The starting design is a 65-residue minibinder directed at a bacterial NAD(P)H-dependent oxidoreductase.

Target: MKIIAFAGSLRSGSFNKSLLKAAIEEASDSLEIEIFDLDGIPLFNADIETEGDPKRVSEFKDAIRSADGILIASPEYNHGMTGVTKNAIDWASRPGNDMPIGGKPVGILGASPGITGTARSQDQLRQSLKSVGAHCMPKPELLLFRAHEKFDNQGNLTDDSTRRFLGKYLKAFEEWIKPFT

Starting design: RRRFSELSDEEIEELFYRFAEKNPDRFEKMLRNGKLSPEEVFDDFMFEFQWEYANDDDFEDYLFR

Folding the sequences together gives this model.
């Protein structure tokens, strides 16, 4: 099954980029996870859309259309998703009569330094995904708390408990996707 | 029951300590095994707590029994 994954952050040192890297390592061979970097996607603007989708937006939409499932690593700022995350959803929901993300199974996970491990941003993101007709997996949740202690300087996962629960999450996500394929 | 995202940091801490109280020997037993540091044992408990909270609709009731 082909999975398109993106982190809701543009910075290279994002824990959520590191979490997607770890997800590739922990996933079974049946989940072919490819990371799409959101760099180069402009803020959604209907004037831009009217002139034709920018190249990076077209590539993102094509990646989503071709995917069996979508995996989103969601940062959390101010109890909510990032502007980067929301912007990706806004583009992927256009045009409204043929939404690339509509009908797709989606998994959310997240990493933060805090104790809630992005739980609040994930719930906000679920609301947006519901609105655009995506099928977000309701359980289990993966909430990587104290993320700054779980990755080395190169962004490699160093925590065995995280590996174990990430593996459980990805197994459940694999099962979530199957009925939609 | 309330979603994990609806809990305050203080509520999360209280529910986690109740989970630890239901498993009074696990921390000591894992330390005696010598394979995990106290920090690693805490992290394992916290992950298990989050997982059970998300996946077992009766889990909060279990914590207050």
């Amino acid at each position: 099954m082909k999975i398109i994954a993106f982190a809701g952050s543009l910075r290279s040192g994002s824990f959520n980029k590191s979490l997607l890297k770890a997800a590739i390592e922990e996933a079974s061979d049946s989940l072919e996870i490819e990371i799409f970097d959101l760099d180069g996607i402009p803020l959604f603007n209907a004037d831009i859309e009217t002139e034709g989708d920018p190249k990076r937006v077209s590539e993102f939409k094509d990646a989503i259309r071709s995917a069996d499932g979508i995996l989103i690593a969601s940062p959390e700022y101010n109890h909510g998703m990032t502007g980067v995350t929301k912007n990706a959803i806004d583009w992927a929901s256009r045009p409204g009569n043929d939404m690339p993300i509509g009908g797709k199974p989606v998994g959310i996970l997240g990493a933060s330094p805090g104790i809630t491990g992005t739980a609040r941003s994930q719930d906000q993101l679920r609301q947006s995904l519901k609105s655009v007709g995506a099928h977000c997996m309701p359980k289990p949740e993966l909430l990587l708390f104290r993320a700054h202690e779980k990755f080395d300087n190169q962004g490699n996962l160093t925590d065995d408990s995280t590996r174990r629960f990430l593996g459980k999450y990805l197994k459940a996500f694999e099962e979530w996707i199957k009925p939609f394929t | 029951r309330r979603r994990f995202s609806e809990l305050s940091d203080e509520e999360i801490e209280e529910l986690f300590y109740r989970f630890a109280e239901k498993n009074p020997d696990r921390f000591e037993k894992m330390l005696r095994n010598g394979k995990l540091s106290p920090e690693e044992v805490f992290d394992d408990f916290m992950f298990e707590f989050q997982w059970e909270y998300a996946n077992d609709d009766d889990f909060e009731d279990y914590l207050f029994r």

The binder's second helix lays Met46, Phe47 and Trp51 across a hydrophobic target surface formed by Ile115, Pro140, Phe145 and Phe165. Its N-terminal loop reaches the target's Arg120 and Asp123, while several of its aspartates pair with basic target residues. Throughout, residues numbered above 100 belong to the target and the rest to the binder.

All structures and changes in binding come from a model's predictions for each mutant, not from measurements. Each mutant is built on and compared with the reference, the best design so far, and its substitutions are kept only if it improves on that design.

## Mutant 1: R1M, A54V

R1M with A54V increases predicted affinity, giving a new reference. Arg1 lies near the target's Lys139, whereas methionine makes no lasting contact, so a repulsion is plausibly relieved. In helix 2, Val54 rests against Glu141 as alanine did, with more nonpolar surface. Either substitution could be responsible.

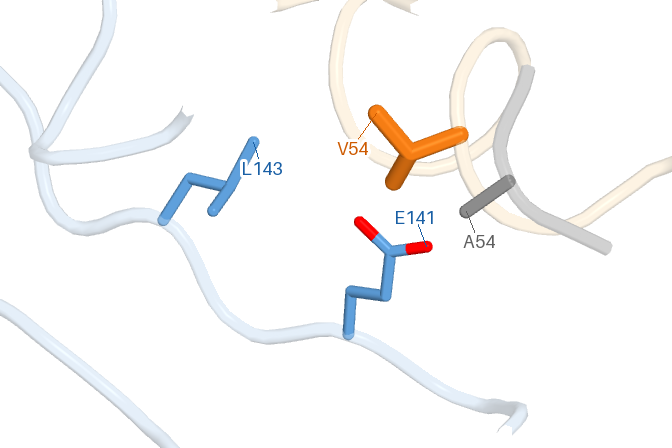
A54V beside target Glu141 and Leu143, with the old side chain gray, the new one orange and target residues blue. Throughout, dashed lines are the polar contacts of just the one model drawn; the description keeps to bonds found in a majority of the models.

## Mutant 2: L7E, W51M

With L7E and W51M, predicted affinity decreases sharply. In the reference, loop residue Leu7 only grazes Arg120, while Trp51 lies against Pro140, Phe165 and Lys168. The mutant cannot be placed reliably. Losing the broad indole ring is a likely cause, although the glutamate may contribute.

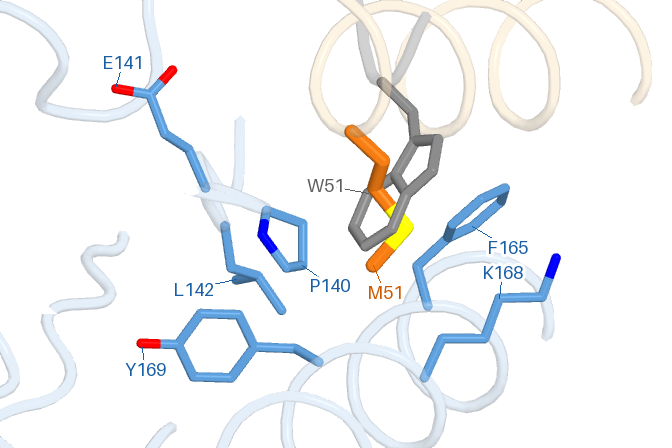
W51M with target Pro140, Phe165, Lys168 and Tyr169.

## Mutant 3: R3A

R3A alone decreases predicted affinity. From the N-terminal loop, Arg3 forms salt bridges with Asp123 and Glu141, whereas alanine merely brushes Asp123. Those bridges appear to outweigh the cost of placing a positive charge near the target's Arg126.

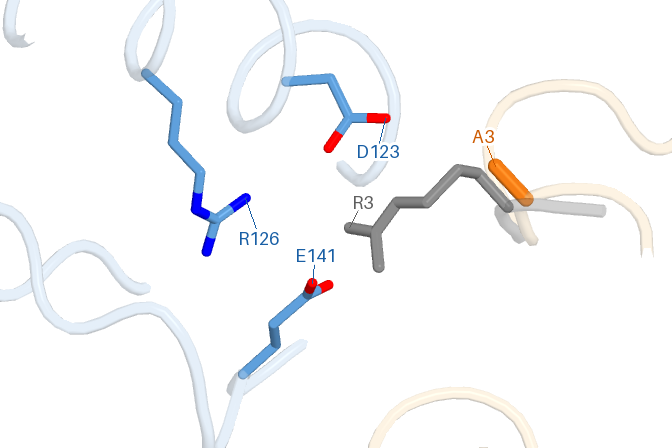
R3A with target Asp123, Arg126 and Glu141.

## Mutant 4: E39K, D43N

Combining E39K and D43N in helix 2 increases predicted affinity, and both are kept. Asp43 touches Phe145 and pairs with Arg146 and Lys150, but also sits near the acidic Glu149 and Asp159. Neutral Asn43 hydrogen-bonds to both Lys150 and Asp159, which may better suit this patch of mixed charge. Met46 also gains contact with Ile115. Neither residue at position 39 holds a steady contact, though the charge reversal could act at a distance.

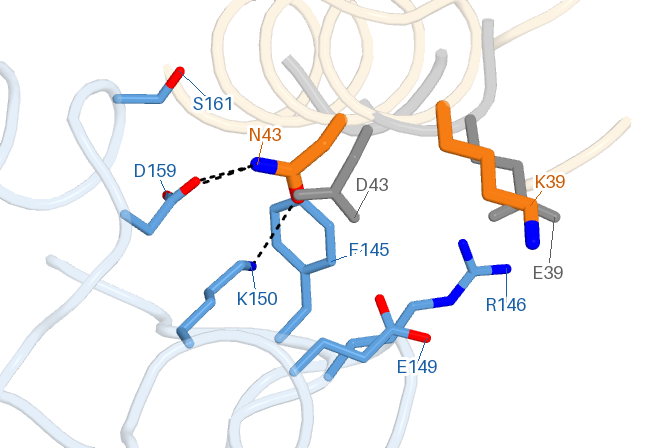
D43N and E39K with target Arg146, Glu149, Lys150 and Asp159.

## Mutant 5: I12R, F47Y

I12R with F47Y produces a large decrease in predicted affinity and leaves the binding mode uncertain. In the reference, Ile12 in helix 1 meets Ile115, and Phe47 nestles among Leu142, Leu144, Phe145, Ser161, Thr162 and Phe165. Both substitutions bring polar groups to largely nonpolar contacts, and either could be disruptive.

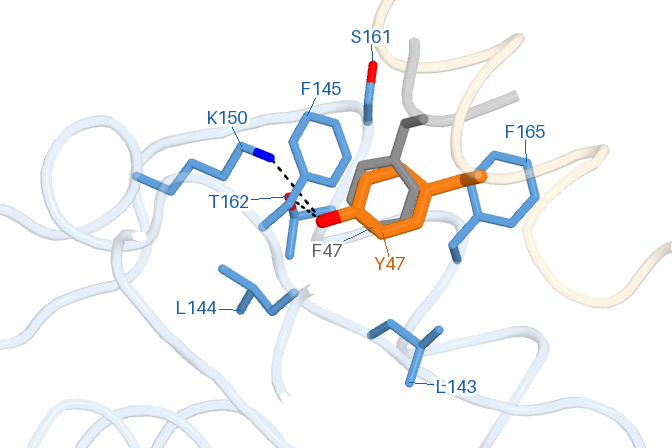
F47Y with target Leu144, Phe145, Thr162 and Phe165.

## Mutant 6: N43D, V54Q

When N43D accompanies V54Q, predicted affinity decreases markedly. Asp43 recovers its contacts with Phe145 and Arg146 but gives up the hydrogen bonds to Lys150 and Asp159. Gln54 only skims Lys139 and Glu141. Nearby, Asn55 loses Pro140 and Glu141, and Trp51 loses Tyr169, suggesting that this end of helix 2 loosens, although Phe4 gains contact with Ala119.

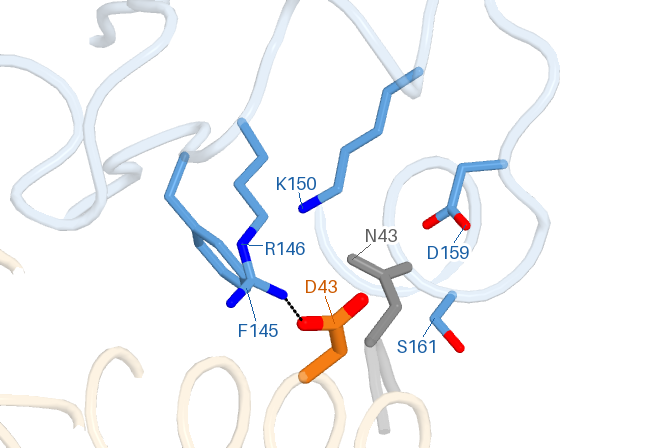
N43D with target Phe145, Arg146, Lys150 and Asp159.

## Mutant 7: W51V

W51V by itself greatly decreases predicted affinity. Trp51 spans Pro140, Phe165, Lys168 and Tyr169, and with valine the model finds no dependable arrangement. A small branched side chain probably cannot cover this surface. The result also suggests that losing tryptophan could have sufficed to impair mutant 2.

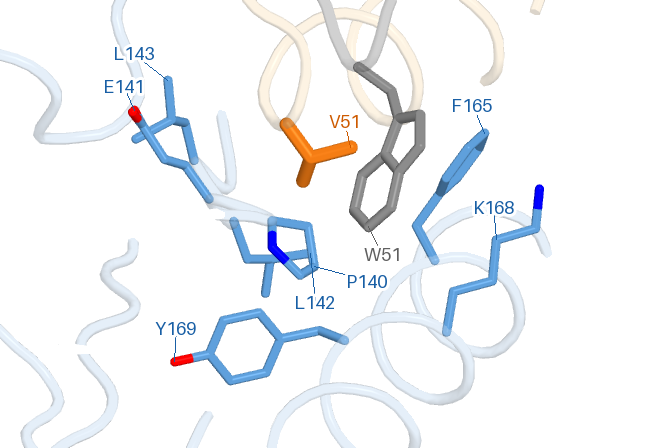
W51V laid onto the earlier design's pose, with target Pro140, Phe165, Lys168 and Tyr169.

## Mutant 8: S5Y, L7E

The loop substitutions S5Y and L7E decrease predicted affinity steeply. In the reference, Ser5 fits against Ala119 and Arg120 and hydrogen-bonds to Asp123, while the backbones of Ser5 and Leu7 bond to Arg120. The mutant's placement is unresolved. Tyrosine may be too bulky here, but its effect cannot be separated from that of L7E.

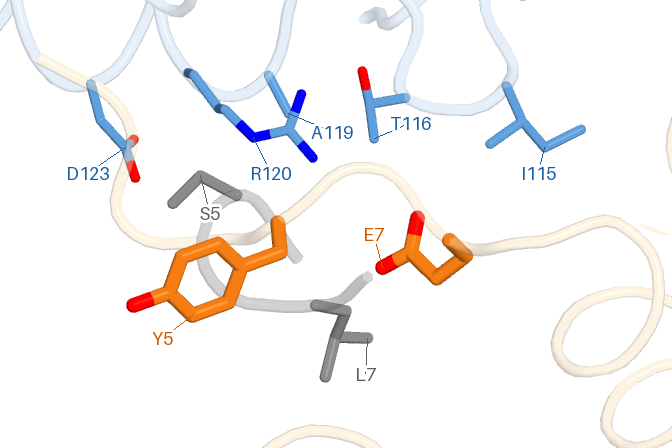
S5Y and L7E laid onto the earlier design's pose, with target Ala119, Arg120 and Asp123.

## Mutant 9: L7M, M46R

For L7M with M46R, the decrease in predicted affinity is large, and no trustworthy complex emerges. Leu7 engages Arg120 through its backbone, which methionine could in principle preserve. Met46 lies against Ile115 and Phe145, so a charge on that hydrophobic patch is the likelier, though unproven, cause.

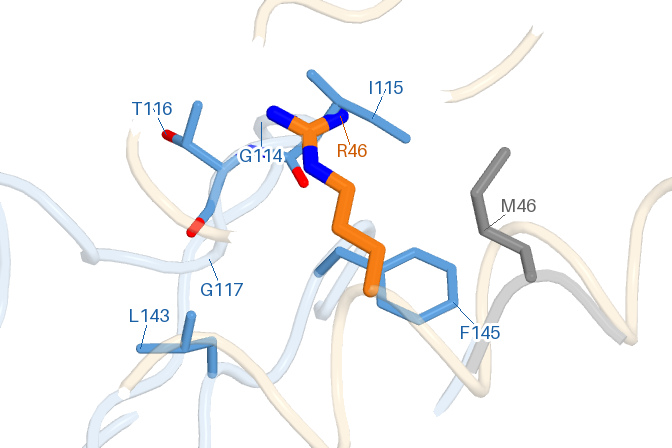
M46R laid onto the earlier design's pose, with target Ile115, Leu143 and Phe145.

## Mutant 10: L7V, V54F

L7V and V54F together strongly decrease predicted affinity. The mutant's contacts are too uncertain to interpret. Phenylalanine may crowd the place where Val54 meets Glu141, or a branched valine may distort the loop backbone that bonds to Arg120.

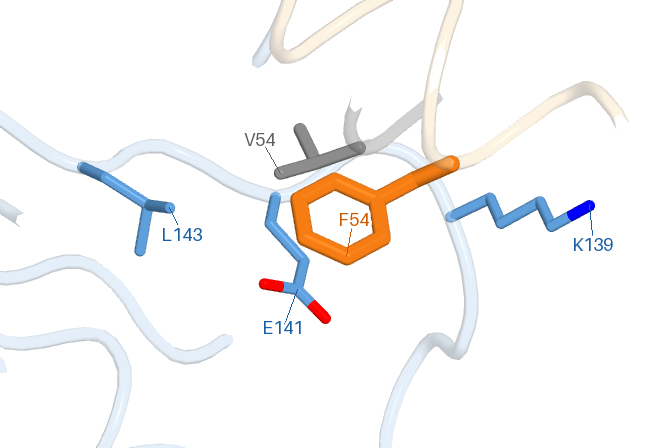
V54F with target Lys139, Glu141 and Leu143.

## Mutant 11: S5D, D44V

With S5D and D44V, predicted affinity decreases substantially, and the binder has no well-defined position. Aspartate would put a negative charge beside Asp123, to which Ser5 hydrogen-bonds. In helix 2, valine cannot reproduce the hydrogen bond to Ser161 or the salt bridge to Arg164 made by Asp44. Either change could explain the result.

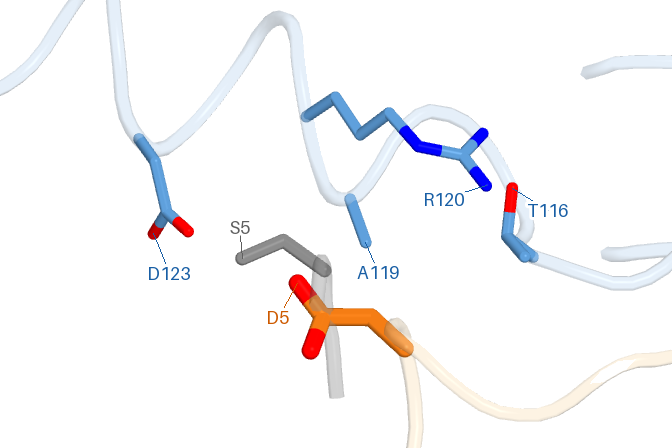
S5D with target Ala119, Arg120 and Asp123.

## Mutant 12: P24R

P24R increases predicted affinity and enters the reference. Neither residue at this helix 1 position makes steady contact with the target, and Val54 loses its packing against Glu141, so the contacts do not explain the gain. Replacing proline might favor the binder's own helical fold.

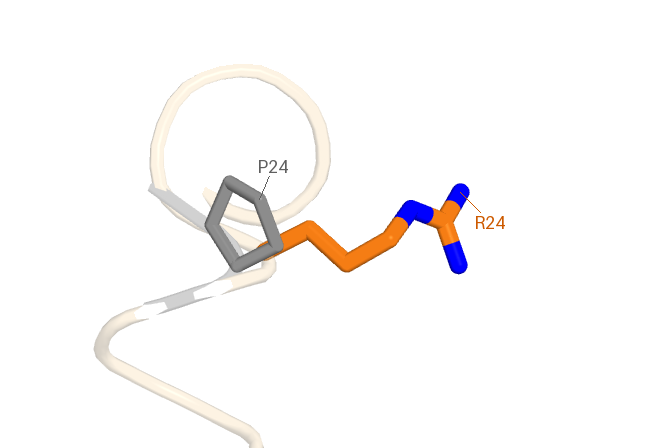
P24R, with no target residue close enough to be drawn.

## Mutant 13: L7F, D9E

Pairing L7F with D9E decreases predicted affinity. Phe7 retains the backbone hydrogen bond to Arg120, and Glu9 in helix 1 touches Ile115 as aspartate did. Elsewhere, Phe4 loses Thr116 while Val54 regains Glu141. The loop may shift, but the contacts offer no clear cause.

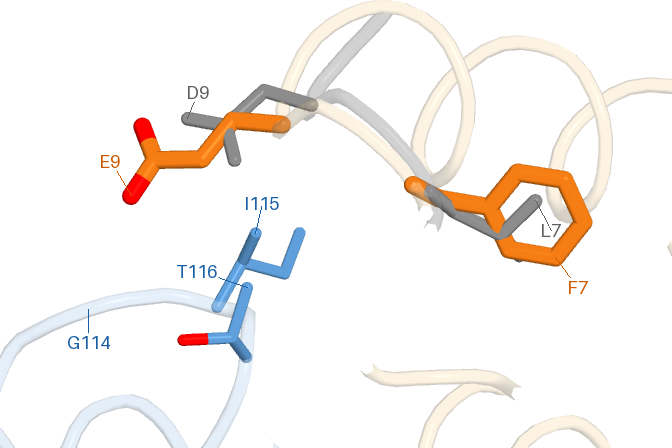
D9E and L7F with target Gly114, Ile115 and Thr116.

## Mutant 14: F42E

F42E brings an increase in predicted affinity and is carried forward. In the reference, Phe42 in helix 2 has no stable partner on the target. Glutamate forms a salt bridge with Arg146, and this added charge pairing probably accounts for the gain.

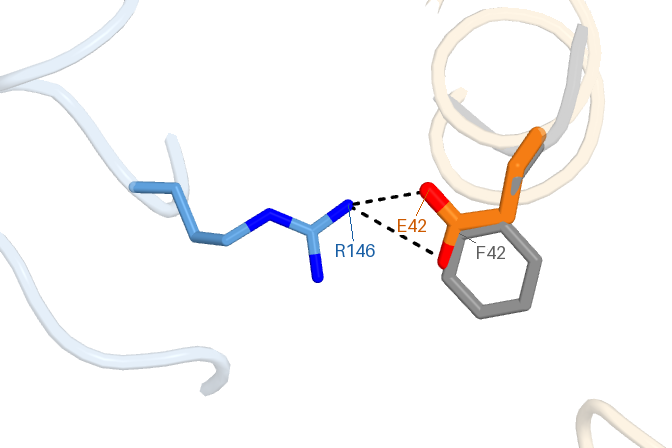
F42E with target Arg146.

## Mutant 15: N55G

With N55G, predicted affinity decreases. Near the end of helix 2, Asn55 rests on Pro140 and hydrogen-bonds to the Glu141 backbone. Glycine does neither, scarcely reaching Lys139, and may also destabilize the helix. Phe47 loses Leu144, and new packing by Ser5, Asn43 and Gln50 apparently does not compensate.

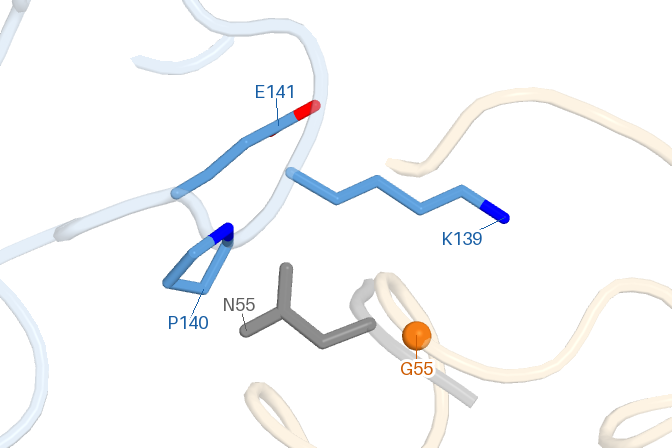
N55G with target Lys139, Pro140 and Glu141.

## Mutant 16: N55H

N55H also decreases predicted affinity. Histidine preserves the Pro140 contact and the bond to the Glu141 backbone, and adds packing against Lys139. However, Trp51 loses Tyr169, and Lys39 approaches the like-charged Arg146. The larger ring may nudge the helix out of its preferred position.

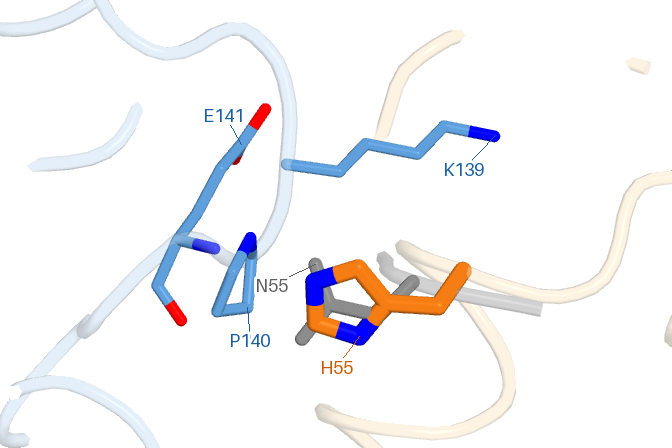
N55H with target Lys139, Pro140 and Glu141.

## Mutant 17: F4Y, F47V

F4Y with F47V increases predicted affinity, and both are kept. In the loop, Tyr4 maintains the contacts with Thr116 and Leu143. Val47 retains Phe145, Ser161 and Phe165 but no longer reaches Leu144 or Thr162. Asn43 loses its hydrogen bond to Lys150, and Asp44 loses its bond to Ser161 and approaches the like-charged Asp159. These contacts do not explain the improvement, and neither substitution can be credited alone.

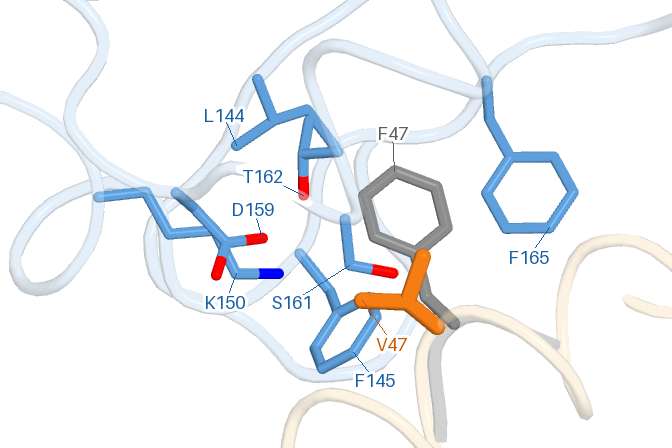
F47V with target Leu144, Phe145, Ser161, Thr162 and Phe165.

## The final design

Mutant 17 is the best design overall, with a predicted affinity far above that of the start. It carries R1M, F4Y, P24R, E39K, F42E, D43N, F47V and A54V.

Final design: MRRYSELSDEEIEELFYRFAEKNRDRFEKMLRNGKLSPKEVENDFMVEFQWEYVNDDDFEDYLFR

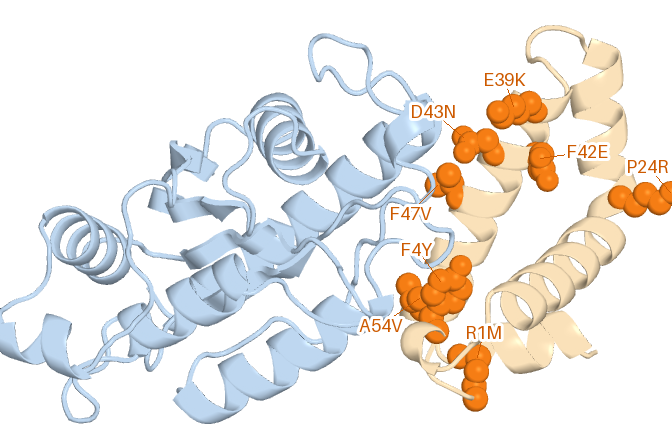
The final complex, with the target pale blue, the binder pale orange and side chains that differ from the start as orange spheres.

## What the predictions favor

The predictions favor a helix with a nonpolar face toward the target's Ile115, Pro140, Phe145 and Phe165. The clearest requirement is the large aromatic ring of Trp51. Ile12 and Met46 supply further hydrophobic contact, and position 47 accommodates phenylalanine or, at least alongside Tyr4, valine.

Around this core, the favored contacts are mostly polar. Arg3 bridges Asp123 and Glu141, a small Ser5 bonds to Asp123, and asparagine at 55 engages the Glu141 backbone and outperforms glycine and histidine. The mixed charges from Arg146 to Asp159 appear to suit a neutral Asn43, a basic Lys39 (paired with Glu149 in the final complex) and an acidic Glu42, although its bridge to Arg146 does not persist in that complex.

Single substitutions argue against removing Arg3, shrinking Trp51 or replacing Asn55. Paired substitutions suggest, less certainly, avoiding charge at positions 12 and 46, bulk or negative charge at 5, large side chains at 54, and replacement of Leu7.